Engineer: This site on a bacterial lysozyme mixes greasy side chains with acidic and basic ones along mostly helical surface. How does a binder cover the greasy parts without stranding charges away from water? Here are the target and a 91-residue minibinder.

Target: MNSYKISVRGIDFIKNEEGCKLKAYRDQVGVPTIGIGHTGPDVFMGKTITSAEALRLLDSDLDRFEACVNKCVTQPLTQQMFDACVSFAFNAGEGAFRGSTLLKVINKNPRDPDIRKQFNRWVFGTRNGEKVKLPVLVARREREANLYFS

Starting binder: MYKTYSEYLKAMKDIFKEQLENPNSTPESIKKTAKRISEIASQMEEKNGKRFNRSALVLVLALIQAEEEPDLNILKELIEKLEKLEKEEKQ

Co-folded model of the target and the binder:
């Protein structure tokens, strides 16, 4: 089991991708969200937090996504590879990362150029029971792949 | 730049203490300092392989992202955190 920690660059990347909202809102699939992509039973509509509280929630949330990537990836990673995987798991979910072909390809060869394609598959959301390609995810997956291979 | 993680922690602490204690410090000077510190943290991580403490980094980012003026309580908390980390590193 790996024991990497997200870098300064990786945290900045996630902050930029997620943005920061100090009032609770519903995301594209209706999930109550606050701060920097934070969801959970502590988030109710009407909740407000400060910027510092948003960053503390991010700090706490990162523990489980770091743990997920460290547990799942069996190959040595560069720092930026790890950061990109954490960003992916943060956005797409721990279960999505664990079950992904992206992970399988990484575990065979973390330098496989097909990894970019595997990131770029994760560009759909669900609307009215149908998968819809989301431009925001298309752009994010390409930036995550760029981070991985940087 | 810094040879040890302990030297780095001490330097960061001293720089932020100067900002807190300097009557000429401005919101802009505190933010510039925090941005510079974040850049140095990234460079030190690459050079030495040791990650900057994530909770301390979060406080640095909170200073950078302050809408108008940095919260001086955040700056004080960061200084205290860096002091604690410095002591732990020397043990």
């Amino acid at each position: 089991m790996n024991s990497y920690k997200i870098s300064v660059r990786g945290i900045d990347f996630i902050k930029n991708e997620e943005g920061c909202k100090l009032k609770a809102y519903r995301d594209q699939v209706g999930v109550p969200t606050i701060g920097i992509g934070h969801t959970g039973p502590d988030v109710f509509m009407g909740k407000t937090i400060t910027s510092a509280e948003a960053l503390r929630l991010l700090d706490s949330d990162l523990d489980r996504f770091e743990a997920c990537v460290n547990k799942c990836v069996t190959q040595p990673l560069t720092q930026q590879m790890f950061d990109a995987c954490v960003s992916f798991a943060f956005n797409a979910g721990e279960g999505a990362f664990r079950g992904s072909t992206l992970l399988k390809v990484i575990n065979k060869n973390p330098r496989d150029p097909d990894i970019r394609k595997q990131f770029n598959r994760w560009v759909f959301g669900t609307r009215n029971g149908e998968k819809v390609k989301l431009p925001v995810l298309v752009a994010r997956r390409e930036r995550e792949a760029n981070l991985y291979f940087s | 730049m810094y040879k040890t993680y302990s030297e780095y922690l001490k330097a960061m602490k001293d720089i932020f203490k100067e900002q807190l204690e300097n009557p000429n410090s401005t919101p802009e000077s505190i933010k510039k300092t925090a941005k510079r510190i974040s850049e140095i943290a990234s460079q030190m991580e690459e050079k030495n392989g040791k990650r900057f403490n994530r909770s301390a980094l979060v406080l640095v980012l909170a200073l950078i992202q302050a809408e108008e003026e940095p919260d001086l309580n955040i700056l004080k908390e960061l200084i205290e955190k860096l002091e604690k980390l410095e002591k732990e590193e020397k043990q």

Analyst: That is the problem each swap in the binder faces. All the structures and binding effects here are model predictions, not experimental findings. At the start, the binder's third helix lies across the target's Val8, Ile11, Lys15 and Leu55 and reaches its acidic Asp59, Asp63 and Glu66. The second helix and a loop meet the target around Lys5, Ser7 and Val8.

Engineer: The first step changes leucine 61 to isoleucine. How does it fare?

Analyst: It scores far below the start, which remains the working design. Leu61, in the third helix, rests against the target's Lys15 and Leu55, and the variant has no reliable docked position. Isoleucine branches closer to the backbone and may fit poorly in these surroundings.

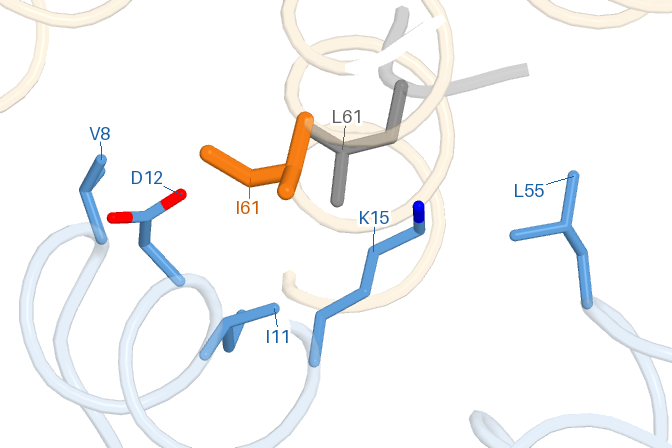
Leucine 61 to isoleucine, with the old side chain in gray, the new in orange, and target residues including Lys15 and Leu55 in blue. These views use one predicted model apiece and draw its polar contacts as dashes; some don't hold up in repeat predictions, and the text doesn't count them.

Engineer: What about arginine 54 to histidine together with leucine 57 to alanine?

Analyst: The pair comes out far behind in the prediction and is dropped. In the third helix, Arg54 forms salt bridges with the target's Asp59, Asp63 and Glu66, while Leu57 covers its Val8. The variant's placement is uncertain. Histidine is shorter and mostly uncharged, and alanine covers little, so either swap could be responsible.

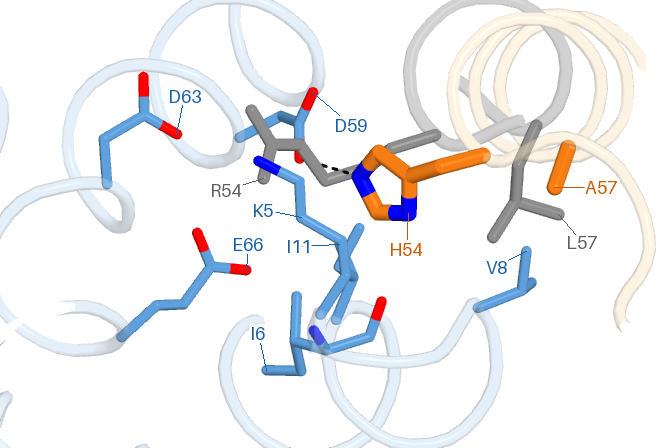
Arginine 54 to histidine and leucine 57 to alanine, with target Val8, Asp59, Asp63 and Glu66.

Engineer: And leucine 61 to lysine with glutamate 77 to valine?

Analyst: That combination is far inferior by the score, and it is set aside. No dependable complex emerges. Lysine would put a positive charge beside the target's Lys15, and valine gives up the salt bridge from the fourth helix to the target's Arg56. Their effects cannot be separated.

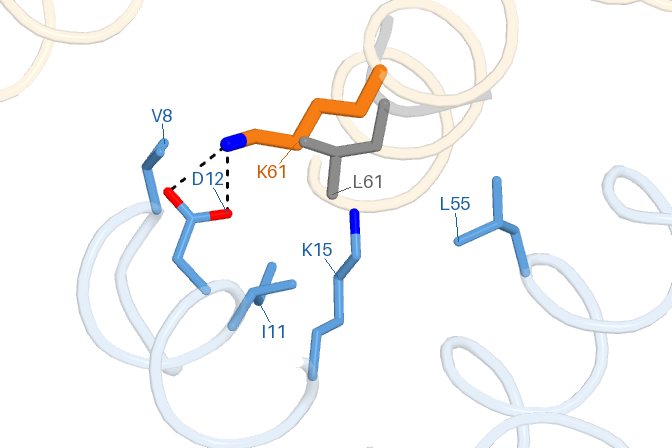
Leucine 61 to lysine, near target Lys15 and Leu55.

Engineer: How does glutamine 65 to lysine do?

Analyst: It is predicted to be strongly deleterious, so glutamine stays. Gln65, late in the third helix, lies against the target's Lys15. Repulsion between the lysines is a plausible cause, though the variant is placed too uncertainly to show it.

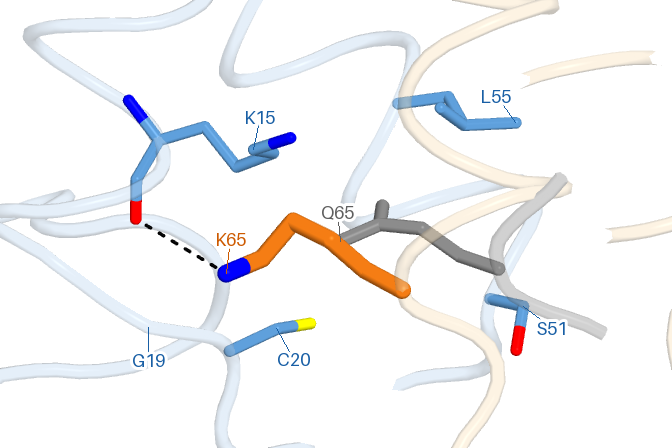
Glutamine 65 to lysine, near target Lys15, Ser51 and Leu55.

Engineer: Next is isoleucine 74 to alanine.

Analyst: This scores far below the working design, which is still the start. Ile74, in the fourth helix, only grazes the target's Ala52 and Arg56, yet the variant fails to dock convincingly. Such slight contact hardly explains the drop. Perhaps isoleucine supports the binder's own fold.

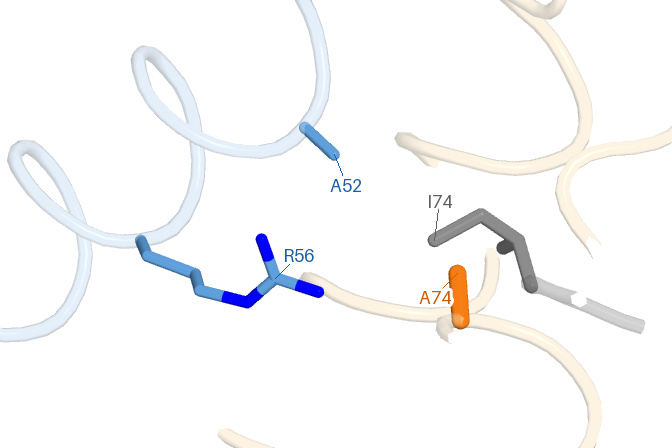
Isoleucine 74 to alanine, with target Ala52 and Arg56.

Engineer: What happens with serine 55 to lysine?

Analyst: It comes out ahead in the prediction and becomes the working design. Ser55, in the third helix, hydrogen-bonds to the target's Asp59. Lysine lies along that aspartate and forms a salt bridge, which probably suits this acidic patch better. Meanwhile, the backbone of the binder's Gln65 gains a hydrogen bond to the target's Ser51, and the binder's Arg54 loses one to the Asp59 backbone.

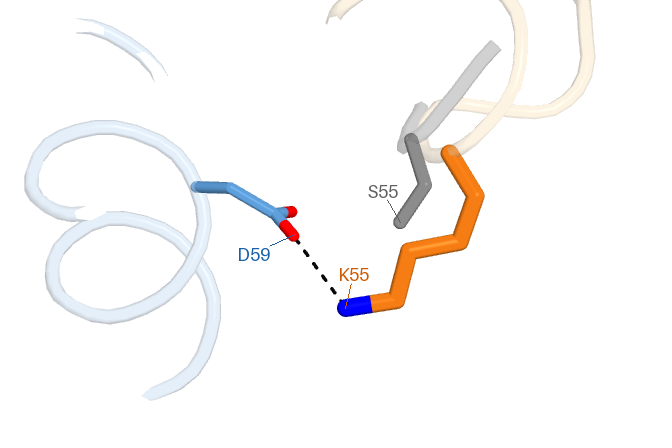
Serine 55 to lysine, with target Asp59.

Engineer: And glutamate 46 to tryptophan?

Analyst: By the score it is far inferior, and it is not kept. Glu46, in the second helix, has no lasting contact with the target, and the variant has no trustworthy placement. The contacts leave the cause open.

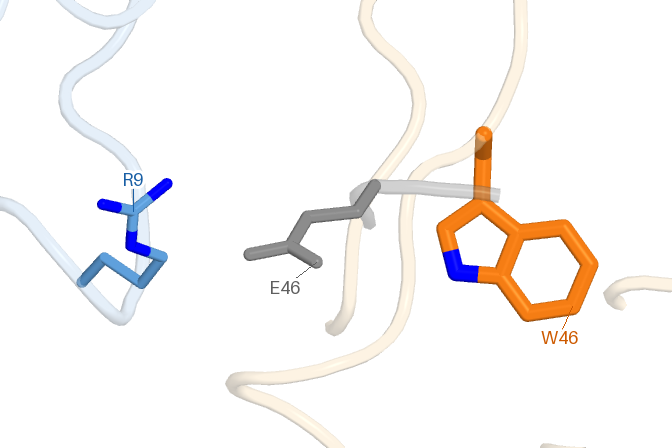
Glutamate 46 to tryptophan, laid onto the earlier design's pose, with target Arg9.

Engineer: How about valine 58 to methionine?

Analyst: That swap is predicted to be beneficial and is carried forward. Val58, midway along the third helix, touches the target's Leu55 and Asp59. Methionine keeps those contacts and also reaches the target's Ile11, so its longer, flexible chain likely fills the greasy space more fully. The salt bridge between binder Glu77 and target Arg56 disappears, suggesting that it is dispensable here.

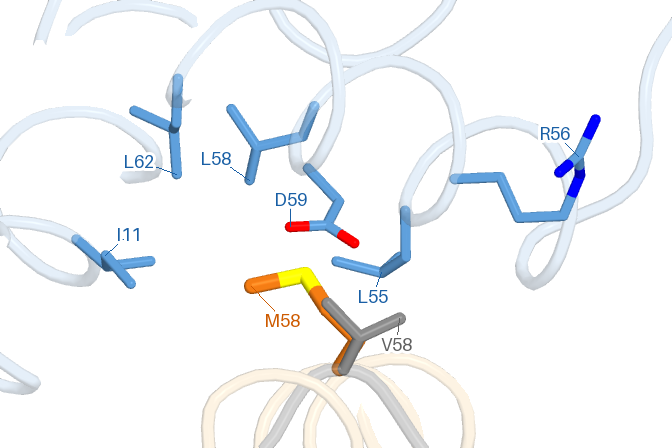
Valine 58 to methionine, with target Ile11, Leu55 and Asp59.

Engineer: What does valine 60 to isoleucine do?

Analyst: It scores above the working design and replaces it. Neither side chain at this third-helix position makes steady contact with the target, so the interface offers no explanation. Better packing inside the binder is one possibility.

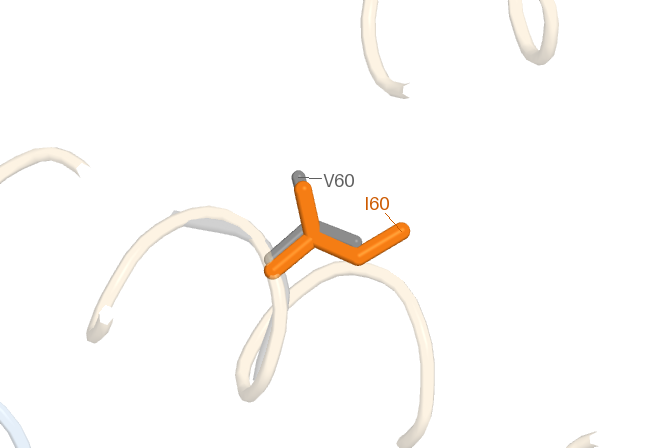
Valine 60 to isoleucine, with no target residue close enough to draw.

Engineer: Now glutamate 45 to glutamine.

Analyst: The prediction puts it far behind, so glutamate stays. Glu45, in the second helix, touches the target's Ser7 and Val8 and hydrogen-bonds to the Val8 backbone. Glutamine retains only the Ser7 contact. Val8 begins a helix, where exposed backbone NH groups often favor a negative partner, so the missing charge may matter.

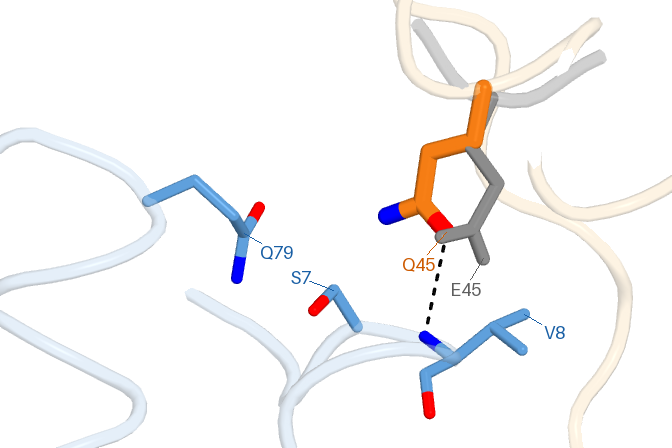
Glutamate 45 to glutamine, with target Ser7, Val8 and Gln79.

Engineer: Where does alanine 62 to serine land?

Analyst: It is predicted to be about neutral, and the working design keeps alanine. Both small side chains touch the target's Ala52 from the third helix, and the added hydroxyl finds no evident partner.

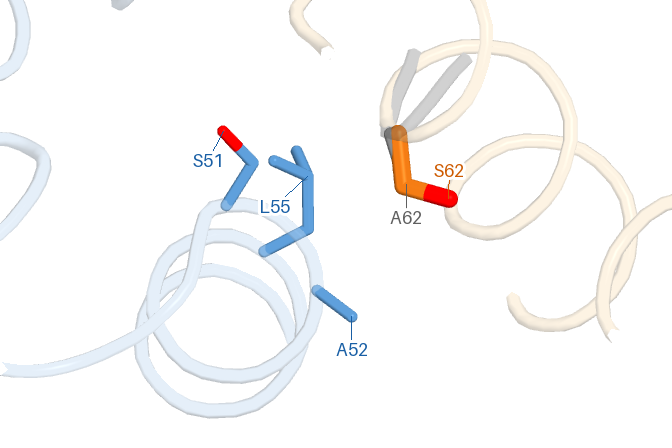
Alanine 62 to serine, with target Ser51, Ala52 and Leu55.

Engineer: And glutamate 45 to lysine?

Analyst: It scores far below the working design and is discarded. Glutamate's hold on the target's Ser7 and Val8 gives way to an unresolved binding arrangement. Lysine reverses the charge and cannot accept the backbone hydrogen bond, which fits a preference for an acid here.

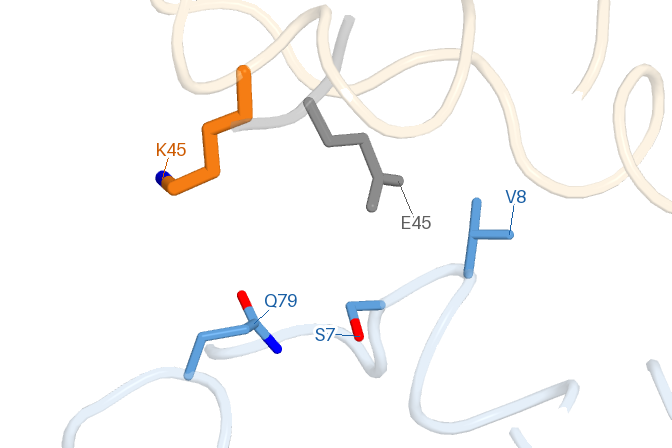
Glutamate 45 to lysine, with target Ser7, Val8 and Gln79.

Engineer: What about alanine 66 to tyrosine?

Analyst: The two score about level, so alanine remains. In the loop after the third helix, Ala66 just brushes the target's Ser51, whereas tyrosine leans on both Ser51 and Cys20. However, binder Arg51 loses contact with target Lys5, and binder Glu67 with target Leu22. The gains and losses may cancel.

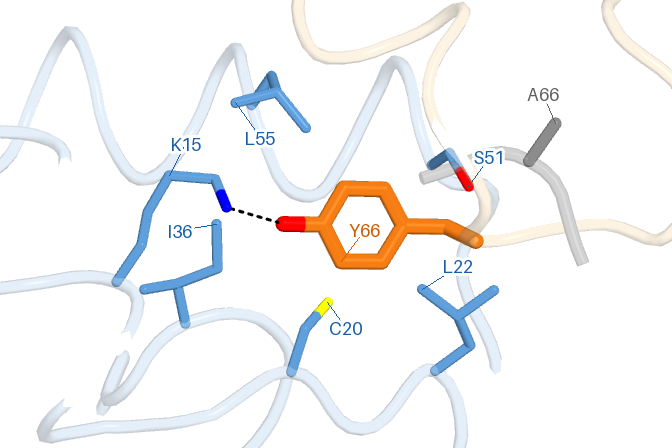
Alanine 66 to tyrosine, with target Cys20, Leu22 and Ser51.

Engineer: How does leucine 57 to tyrosine fare together with leucine 61 to isoleucine?

Analyst: The pair is superior by the score, and both swaps enter the working design. Where Leu57 touches only the target's Val8, tyrosine spans Val8, Ile11 and Asp12 and hydrogen-bonds to Asp12. A ring with a polar tip seems suited to a greasy patch with an acidic rim. Ile61 keeps leucine's contacts with the target's Lys15 and Leu55. Elsewhere, binder Ser42 leaves target Val8, and binder Glu67 leaves target Leu22.

Tyrosine is never tried alone, so neither swap can take the credit. Isoleucine 61 does poorly by itself in the starting design, so its effect may depend on its neighbors.

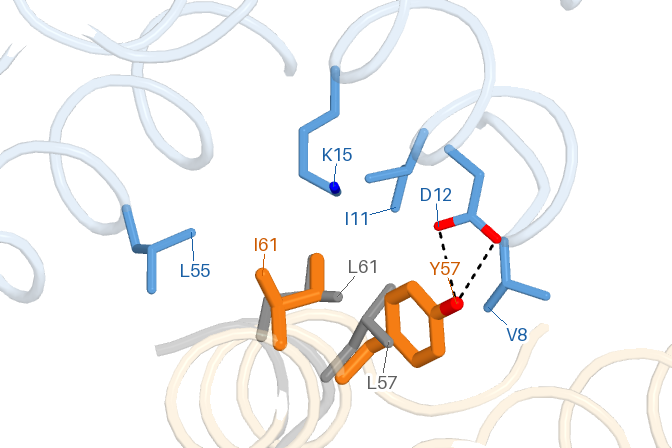
Leucine 57 to tyrosine and leucine 61 to isoleucine, with target Val8, Ile11, Asp12, Lys15 and Leu55.

Engineer: In this new background, what does glutamate 45 to glutamine do?

Analyst: It comes out far behind in the prediction, and glutamate is retained. This time glutamine keeps the contacts with the target's Ser7 and Val8, including the backbone hydrogen bond. Binder Ala62 gains contact with target Ala52, but binder Arg51 slips off target Lys5 and Ser7, and binder Tyr57 no longer rests against target Asp12. The hydrogen bond alone seems insufficient. Every replacement tried here removes the negative charge, making that the likeliest common cause.

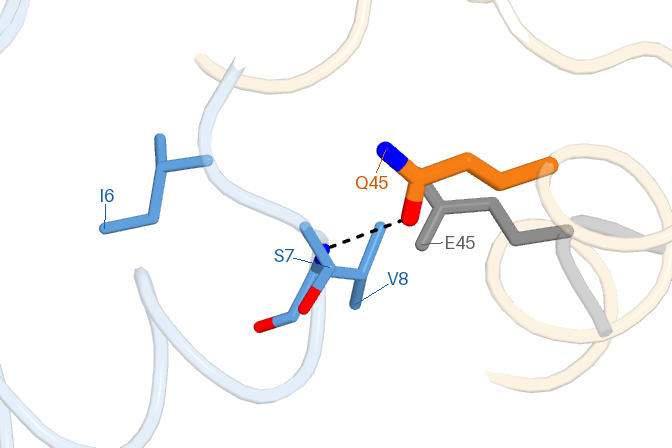
Glutamate 45 to glutamine, with target Ile6, Ser7 and Val8.

Engineer: Which design is best overall?

Analyst: The one carrying serine 55 to lysine, leucine 57 to tyrosine, valine 58 to methionine, valine 60 to isoleucine and leucine 61 to isoleucine. It scores far above the start, and its interface is predicted with confidence.

Final binder: MYKTYSEYLKAMKDIFKEQLENPNSTPESIKKTAKRISEIASQMEEKNGKRFNRKAYMLIIALIQAEEEPDLNILKELIEKLEKLEKEEKQ

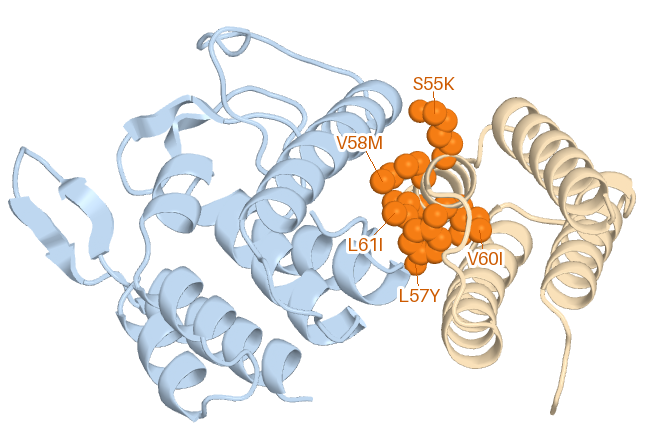
The final complex, with the target in pale blue, the binder in pale orange, and side chains that differ from the start as orange spheres.

Engineer: So what does this target want from a binder?

Analyst: The predictions favor a helix that matches both the greasy patch and its acidic border. Binder Tyr57, Met58 and Ile61 cover the target's Val8, Ile11 and Leu55, with methionine supplying reach and tyrosine a hydrogen bond to Asp12. Long, positive side chains at binder positions 54 and 55 pair with the target's Asp59, and Arg54 also reaches Asp63 and Glu66. At the edge, binder Glu45 meets the target's Val8 backbone, while the binder's Arg51 and Phe52 contact target Gln79 and Val8, respectively. Isoleucine is favored at binder positions 60 and 74, possibly for the fold's sake.

The predictions argue against removing the acid at binder position 45, placing lysine near the target's Lys15, or putting tryptophan at binder position 46. Shortening binder residues 54 and 57 together is also disfavored, as is isoleucine at 61 without the accompanying swaps.